The target is aspartyl-tRNA synthetase from Nautiliaceae, possibly a single domain of it.

Target sequence: MNKLPLINLKKNDVFKIVDFDDSCKNLKQRLIDLGIAKNQMGQVINKSLFGPIEIDIDGRKIAIGRGMAKKIFVKKFECPLF

Starting antibody Fv, with heavy (HC) and light (LC) chains each numbered sequentially: VH: QVQLVQSGAEVKKPGASVKVSCKASGYTPRFSTANWVRQAPRQGLEWMGMIYVVSGDTRYAQKFKDRVTMTRDTSTSTVYMELSSLRSEDTAVYYCARYDYDPDTETWEAYWGQGTLVTVSS VL: DIVMTQTPLSLSVTPGQPASISCRSSESLLHSDGKNLLYWYLHKPGQPPQLLIYLASNRYSGVPDRFSGSGSGTDFTLKISRVEAEDVGVYYCMQSLKIPHTFGGGTKVEIK

Predicted starting complex, target first:
């Protein structure tokens, strides 16, 4: 339904990347360096109270800083069959 | 097309352990949970627990918590259920089930393995 | 644990006639998001269980429209408008609101 920041997801949440906050000048380069793009599916592997958010994107583990995680927008995918 | 193929039937003595495998073939679902359900002879279905395939987190029914271990190997698209300290009442058909999103059809799909008979007898 | 009680325990149906199966839970299955976490499965001899209905009333892909689910809270019903020979098996309701997930005791449906 609605997009939300990646920082708002919980461990094991499945998501699709849908948008980015373009207000940060170097965000695009950091996304390219990490291989992060719109329409990628991922899952939150780990999220502690502090430190980066670990996600799985296309079988790759990526650590996302919490500042960047506020600027990556996702849709959460909940399985209705469970 | 995803198929879940489980390991073959096993005969065990009381006190032993069994480890059942469940391999996904074809398109490999990555974001699902794998659930384990069993059915003893002349009994209903019983949920044992589940594993989040990517993170490895598990949730177990309290009844099995001290005896069950669910693991996965992402490189082979396989999940495992190990049940220790077997008793005769553990004789059952054990099923794995996965629910996953198919991005090509944009639908959630349910997949079940064929079942694995485990017989516990002295 | 949430107890799931199914009635009847068995059902013998003339082909083409309707069948109705009841499932009652010991606790409400209504999640805070407004969804009833109730599922119906059919277990045919020699096959794994197959999902028929999810979230109380939604038919799973490929399930014929003669199957319908209804109910909310603690009382749920599966209806088969016209029973066919391929519908023989044991029907189970299941809840996923709380761990452990629990099944009803099953309803055996036979053709007479």
């Amino acid at each position: 339904m609605n997009k939300l920041p990646l920082i708002n997801l919980k461990k094991n949440d499945v998501f699709k990347i849908v948008d980015f906050d373009d207000s940060c000048k170097n965000l695009k380069q950091r996304l390219i360096d990490l291989g992060i793009a719109k329409n990628q599916m991922g899952q939150v592997i780990n999220k502690s109270l502090f430190g980066p958010i670990e996600i799985d994107i296309d079988g790759r583990k990526i650590a996302i800083g919490r500042g960047m995680a506020k600027k990556i927008f996702v849709k959460k995918f909940e399985c209705p069959l469970f | 097309q995803v198929q879940l193929v489980q390991s073959g039937a096993e005969v065990k003595k009381p006190g032993a352990s069994v480890k059942v495998s469940c391999k996904a073939s074809g398109y490999t679902p990555r974001f699902s949970t794998a659930n384990w359900v069993r059915q003893a002879p002349r009994q209903g279905l019983e949920w044992m627990g589940m594993i989040y395939v990517v993170s490895g987190d598990t949730r177990y029914a309290q009844k099995f918590k001290d005896r069950v271990t669910m693991t996965r190997d992402t490189s082979t698209s396989t999940v495992y259920m190990e049940l220790s300290s077997l008793r005769s009442e553990d004789t059952a058909v054990y099923y794995c089930a996965r629910y996953d999103y198919d991005p090509d059809t944009e639908t959630w799909e349910a997949y079940w393995g064929q079942g694995t008979l485990v017989t516990v007898s002295s | 644990d949430i107890v799931m009680t199914q009635t009847p325990l068995s059902l013998s149906v003339t082909p083409g006639q309707p069948a109705s199966i009841s499932c009652r839970s010991s606790e409400s299955l209504l999640h805070s998001d407004g969804k009833n976490l109730l599922y119906w499965y059919l277990h045919k001899p020699g096959q794994p269980p197959q999902l028929l209905i999810y979230l109380a009333s939604n038919r799973y892909s490929g399930v014929p429209d003669r199957f319908s689910g209804s109910g909310s809270g603690t009382d749920f019903t599966l209806k088969i408008s016209r029973v066919e020979a391929e519908d023989v098996g044991v029907y189970y309701c299941m809840q996923s609101l709380k761990i452990p997930h629990t099944f009803g005791g099953g309803t055996k449906v036979e053709i007479k």

All structures and changes in binding described here are computed, not measured.

Round 1 pairs HC Y52R with HC Y99T, replacing tyrosines that rest against target N12 and L81, respectively. The pair is strongly disfavored by the calculation. No reliable bound structure emerges, so the cost of losing either ring cannot be separated from that of adding a charge.

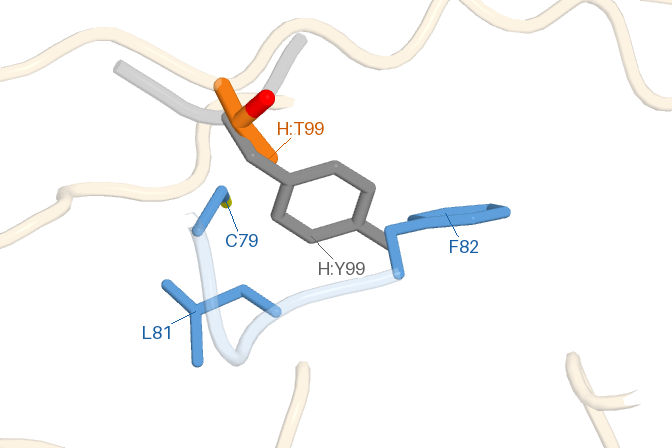
HC Y99T near target C79, L81 and F82, with the old side chain gray, the new one orange and target residues blue. Here and below, any dashes link polar atoms that lie close in one sampled model; the description keeps to bonds found in a majority of the models.

Round 2 tries HC Y99F and LC Y60L on the starting design, where both tyrosines touch target L81. Predicted affinity is lower. HC F99 lies against target P80 and L81, but LC L60 loses contact and the packing around target F82 rearranges. Leucine may be too short, though the missing HC hydroxyl could also matter.

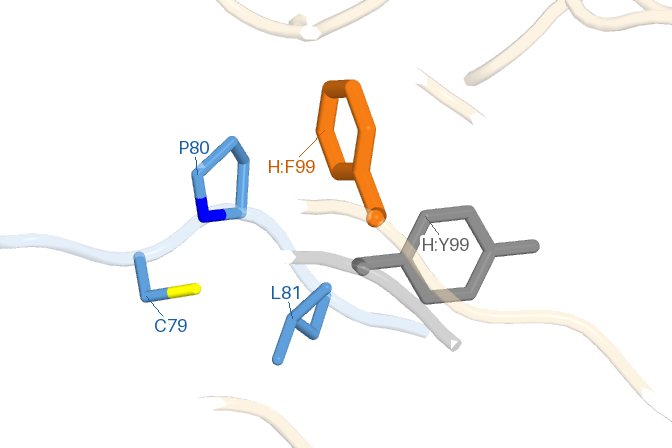
HC Y99F beside target C79, P80 and L81.

Round 3 combines HC F31H, HC N35D and LC S96G. HC F31 covers target V14, M41, G42 and Q43, HC N35 grazes target F82, and LC S96 hydrogen-bonds to that residue's backbone. The set is computed to be unfavorable. Histidine keeps the same neighbors, while glycine gives up the bond. That loss, a more polar ring or an acid near a hydrophobic side chain could each contribute.

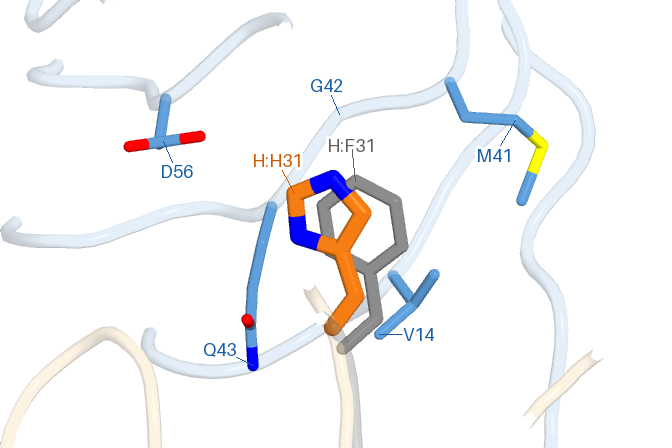
HC F31H against target V14, M41, G42 and Q43.

Round 4 makes HC F31Y and HC N35L, changing the ring over target V14 and M41 and the amide near target F82. These mutations are predicted to boost binding, and the design becomes the current lead. Tyrosine retains the packing and adds hydrogen bonds to target D56 and the backbone of D56 and D58. HC L35 has no persistent target contact, so any benefit from it is probably indirect.

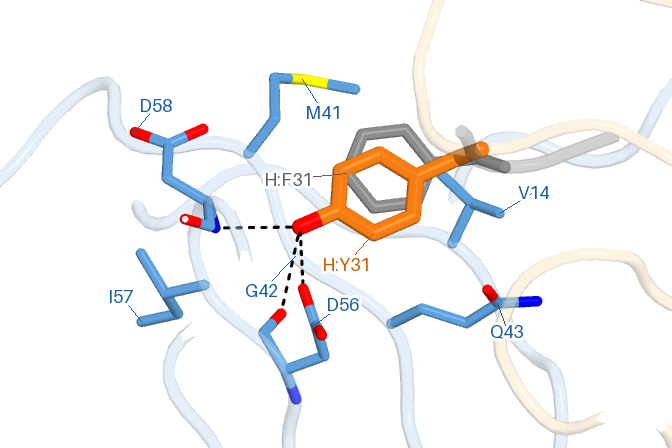
HC F31Y with target V14, M41, D56 and D58.

Round 5 introduces HC Y31D and HC Y52A, replacing that new tyrosine and the one against target N12. Predicted affinity is much lower, and the complex cannot be modelled with confidence. Stripping both rings probably removes too much packing surface, and aspartate may be repelled by target D56 and D58.

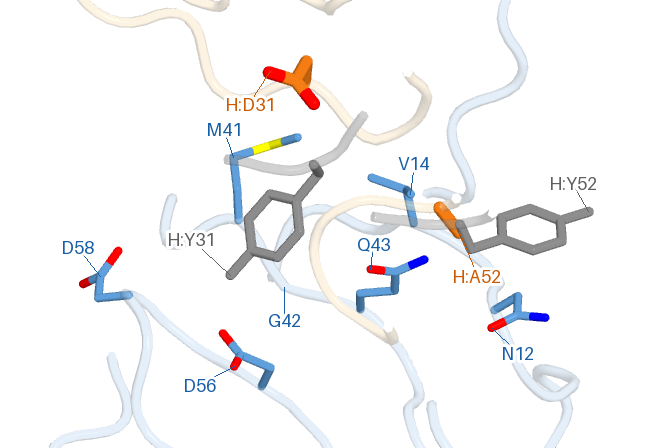
HC Y31D and HC Y52A near target N12, M41, D56 and D58.

Round 6 tests HC R30H, HC Y31H and HC W108S. The arginine forms a salt bridge with target D56, the tyrosine hydrogen-bonds to the same acid, and the tryptophan spans target F77 through L81. The result is far inferior by the score. There is no dependable structure to inspect, but weakening separate anchors at once is a plausible cause.

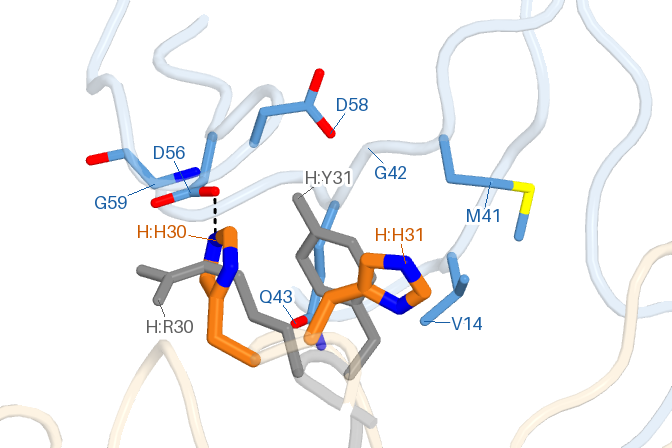
HC Y31H and HC R30H near target M41, D56, D58 and G59.

Round 7 applies HC W108Y and LC Y39K. The tryptophan lies along the target's C-terminal tail, while LC Y39 contacts target L81 and F82 and bonds to the backbone of P80 and F82. The pair is predicted to diminish binding sharply. Both replacements find backbone hydrogen bonds, but HC Y108 no longer covers target F77 or P80. Polar contacts seem a poor exchange for broad aromatic surface here.

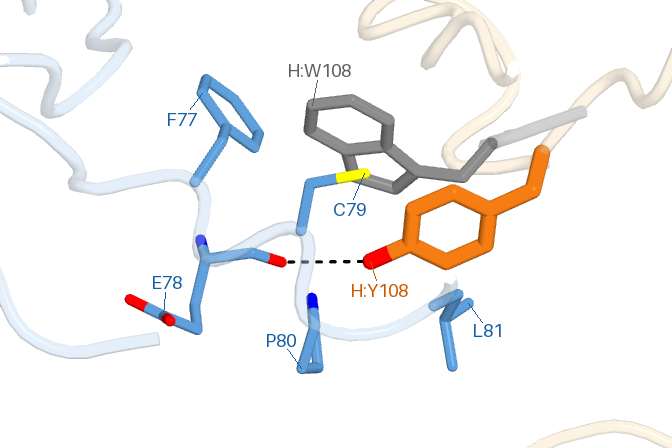
HC W108Y along target F77 through L81.

Round 8 brings together HC D57Y, HC W108I and HC E109M. The aspartate meets target K11 and N12, the tryptophan covers the tail, and the glutamate only brushes target L81. The combination is computed to be highly unfavorable and yields no trustworthy binding geometry. Isoleucine probably cannot replace the flat indole, and losing the acid beside a lysine may add to the cost.

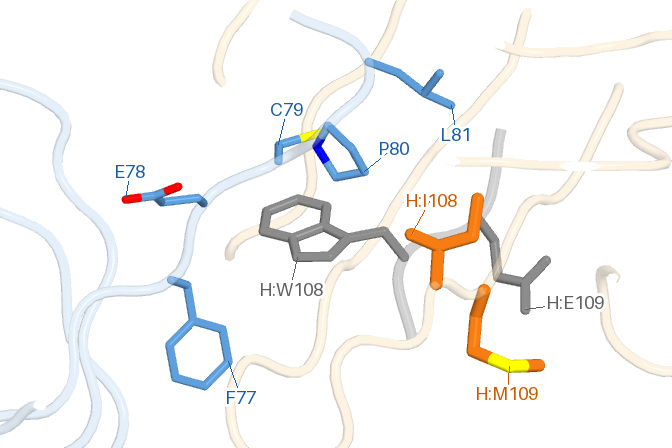
HC W108I and HC E109M beside target F77 through L81.

Round 9 makes HC Y31F, HC E109K and LC D33N. HC Y31 bonds to target D56 and D58, HC E109 sits at the edge of target L81, and LC D33 is close to the like-charged target E78. The set is favored by the calculation and becomes the current lead. The tyrosine's hydrogen bonds and the HC R30 salt bridge disappear, while HC K109 and LC N33 make only glancing contact. Relief of repulsion near target E78 may outweigh those losses, although no mutation is isolated.

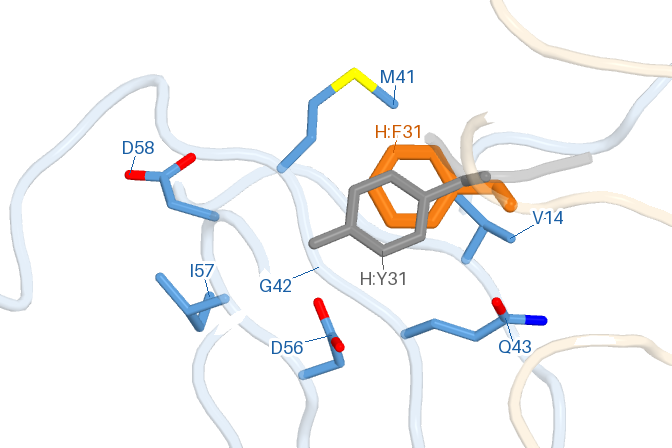
HC Y31F with target V14, M41, D56 and D58.

Round 10 tries LC Y54W, LC L55F and LC S96N. The tyrosine touches target P80 and L81, the leucine target P80, and the serine target F82. Predicted affinity is far lower. Both new rings contact only target P80, the asparagine bonds to the target backbone at P80 and L81, and LC Y39 lets go of target F82. The larger side chains may push the tail out of its seat.

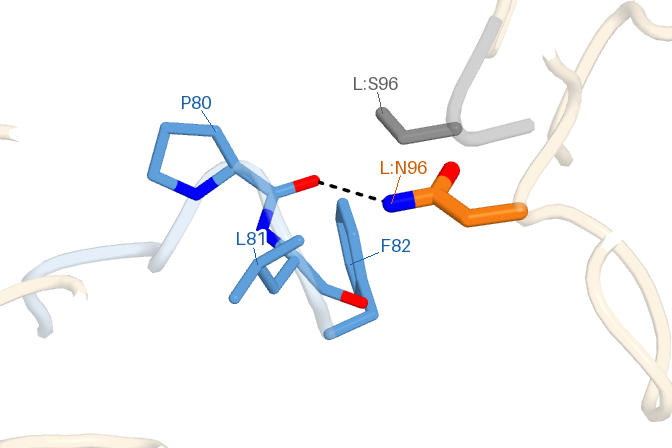
LC S96N beside target P80, L81 and F82.

Round 11 combines HC F31Y, HC L35N and LC H101Y. The phenylalanine covers the patch around target M41, the leucine has no lasting contact, and the histidine skims target F82. The design is markedly inferior by the score. HC Y31 regains its hydrogen bonds, while target F82 meets HC N35 and LC Y101 but leaves HC T33 and HC M50. Since round 4 accommodates HC Y31, the reshaped pocket is the likelier cause.

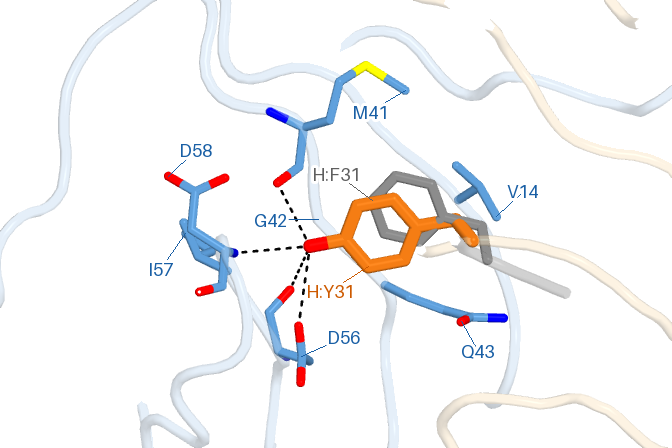
HC F31Y near target M41, Q43, D56 and D58.

Round 12 tests HC R30T and HC D57G. The arginine now only grazes target M41 and D58, whereas the aspartate forms a salt bridge with target K11 and a hydrogen bond with target N12. The pair is heavily disfavored by the calculation. Threonine makes no stable contact and glycine scarcely reaches target N12, which suggests that the aspartate's polar interactions are the larger loss.

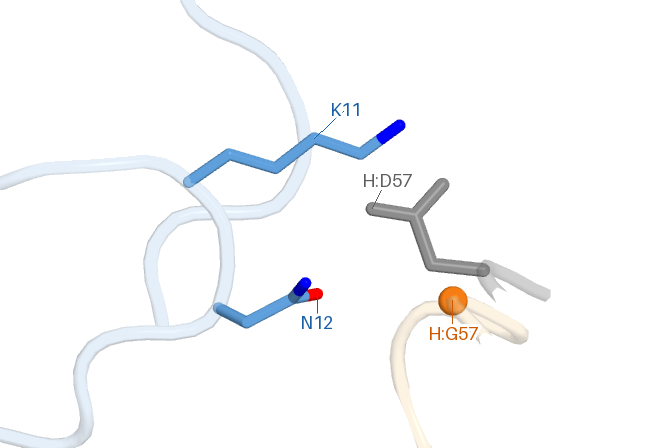
HC D57G beside target K11 and N12.

Round 13 introduces HC S55Q and HC Y99F. The serine hydrogen-bonds to target N12, and the tyrosine lies against target C79, L81 and F82. These changes are predicted to diminish binding greatly. Glutamine keeps the bond and reaches target K11 and I45, while phenylalanine loses target C79. The contacts do not readily explain so large a drop.

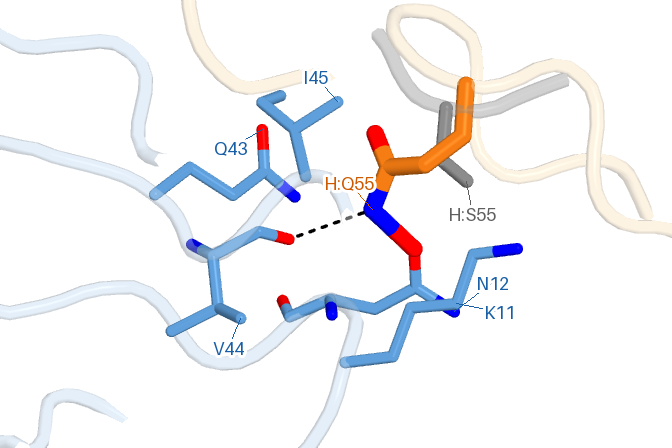
HC S55Q among target K11, N12, Q43 and I45.

Round 14 makes LC L55N, LC Y60M and LC H101Y, at residues that touch target P80, L81 and, faintly, F82. The set is computed to be unfavorable. Methionine holds target L81 and tyrosine settles against target F82, but asparagine nearly loses target P80. A polar amide may suit the proline ring less well than leucine does.

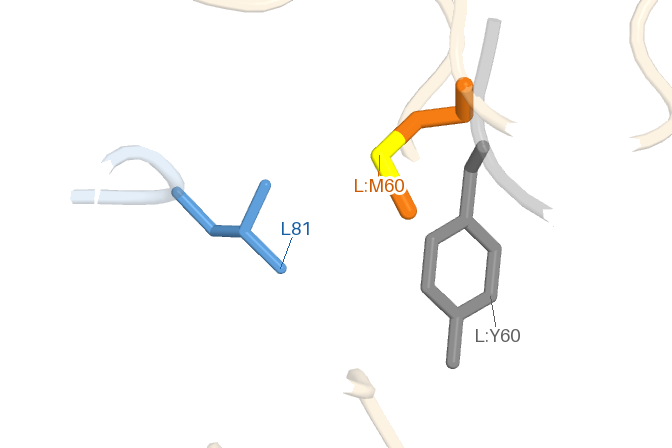
LC Y60M beside target L81.

Round 15 applies HC V54I, HC Y99F and HC W108F. The valine contacts target Q43, I45 and D56, and both aromatics line the tail around target C79 and L81. Predicted affinity is much lower, with no convincing placement of the antibody. Each substitution is conservative, so exact shape or the rings' hydrogen-bonding groups may matter.

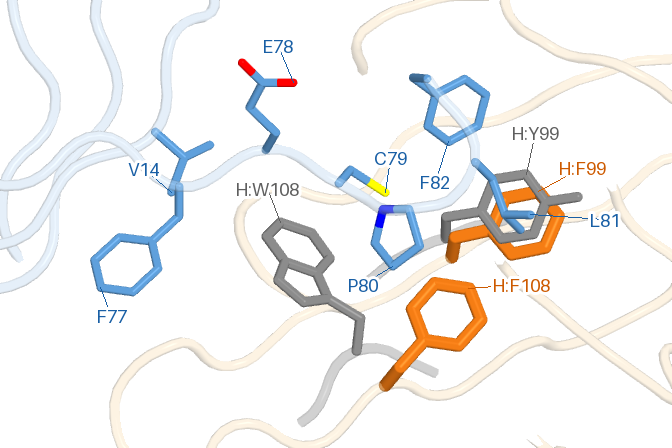
HC W108F and HC Y99F near target V14 and F77 through F82.

Round 16 tries HC F31M, HC D57T and HC A110I. The ring covers the target M41 patch, the aspartate engages target K11 and N12, and the alanine just reaches target L81. The design is inferior by the score. Isoleucine gains packing on target L81, but methionine loses target G42 and threonine offers only a hydrogen bond to target K11. The added packing apparently does not repay the lost ring and salt bridge.

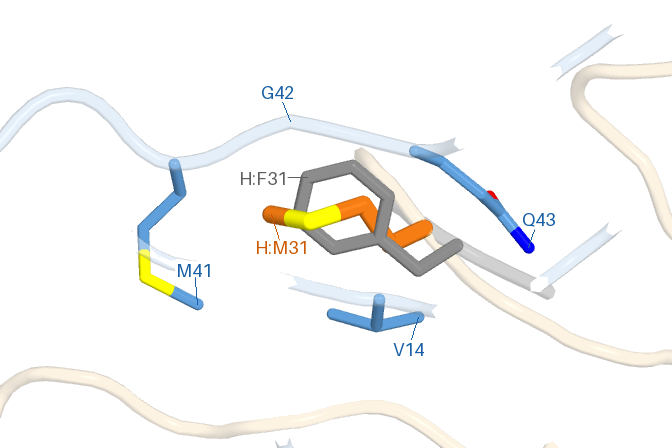
HC F31M against target V14, M41, G42 and Q43.

Round 17 pairs HC F31Y with HC Y101F. HC F31 sits on target V14, M41, G42 and Q43, and HC Y101 touches target M41. The pair is favored by the calculation and becomes the current lead. HC Y31 again bonds to target D56 and D58, and HC F101 contacts target V14 and F77 as well as M41. Salt bridges form from HC R30 to target D56 and from HC E106 to target K16. The exchange plausibly puts a hydroxyl where it has partners and removes one from a hydrophobic patch.

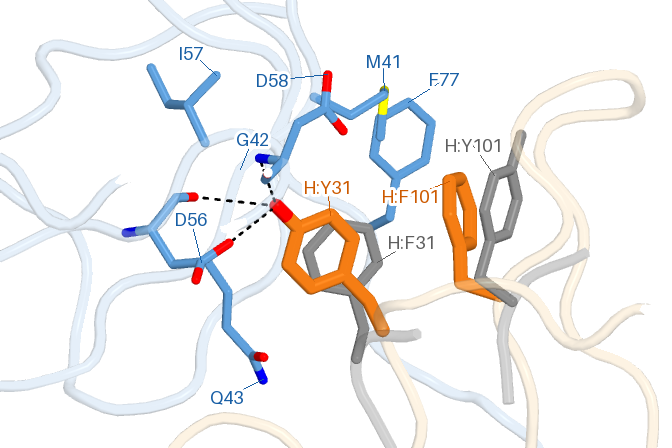
HC F31Y and HC Y101F with target M41, D56, D58 and F77.

The round 17 design is the best overall, with predicted affinity far higher than at the start and a confidently modelled interface. It carries HC F31Y, HC N35L, HC Y101F, HC E109K and LC D33N.

Final sequence: VH: QVQLVQSGAEVKKPGASVKVSCKASGYTPRYSTALWVRQAPRQGLEWMGMIYVVSGDTRYAQKFKDRVTMTRDTSTSTVYMELSSLRSEDTAVYYCARYDFDPDTETWKAYWGQGTLVTVSS VL: DIVMTQTPLSLSVTPGQPASISCRSSESLLHSNGKNLLYWYLHKPGQPPQLLIYLASNRYSGVPDRFSGSGSGTDFTLKISRVEAEDVGVYYCMQSLKIPHTFGGGTKVEIK

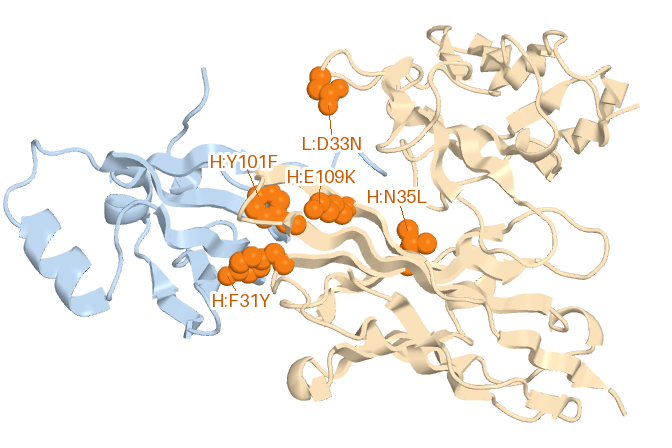
The final complex, with the target pale blue, the binder pale orange and side chains that differ from the start as orange spheres.

The predictions favor a binder that encloses the target's tail, F77 through F82, in aromatic and aliphatic side chains. HC W108 supplies the broad surface, supported by HC Y99, LC Y39, LC Y54, LC L55 and LC Y60. The patch at target V14 and M41 suits rings at HC 31 and HC 101. Phenylalanine and tyrosine both appear in favored designs at these positions, and the best combination has HC F101 with HC Y31, whose hydroxyl reaches target D56 and D58.

Around this core, the predictions favor complementary charge: HC D57 at target K11, HC R30 at target D56, HC E106 at target K16 and K75, and a neutral LC 33 beside target E78. HC L35 and HC K109 accompany gains despite little direct contact. Because every round changes several residues, these individual preferences remain inferences. The calculations weigh against shrinking HC W108, replacing HC Y52, HC D57 or HC Y99, and crowding the pocket around target P80 through F82, even where doing so adds contacts.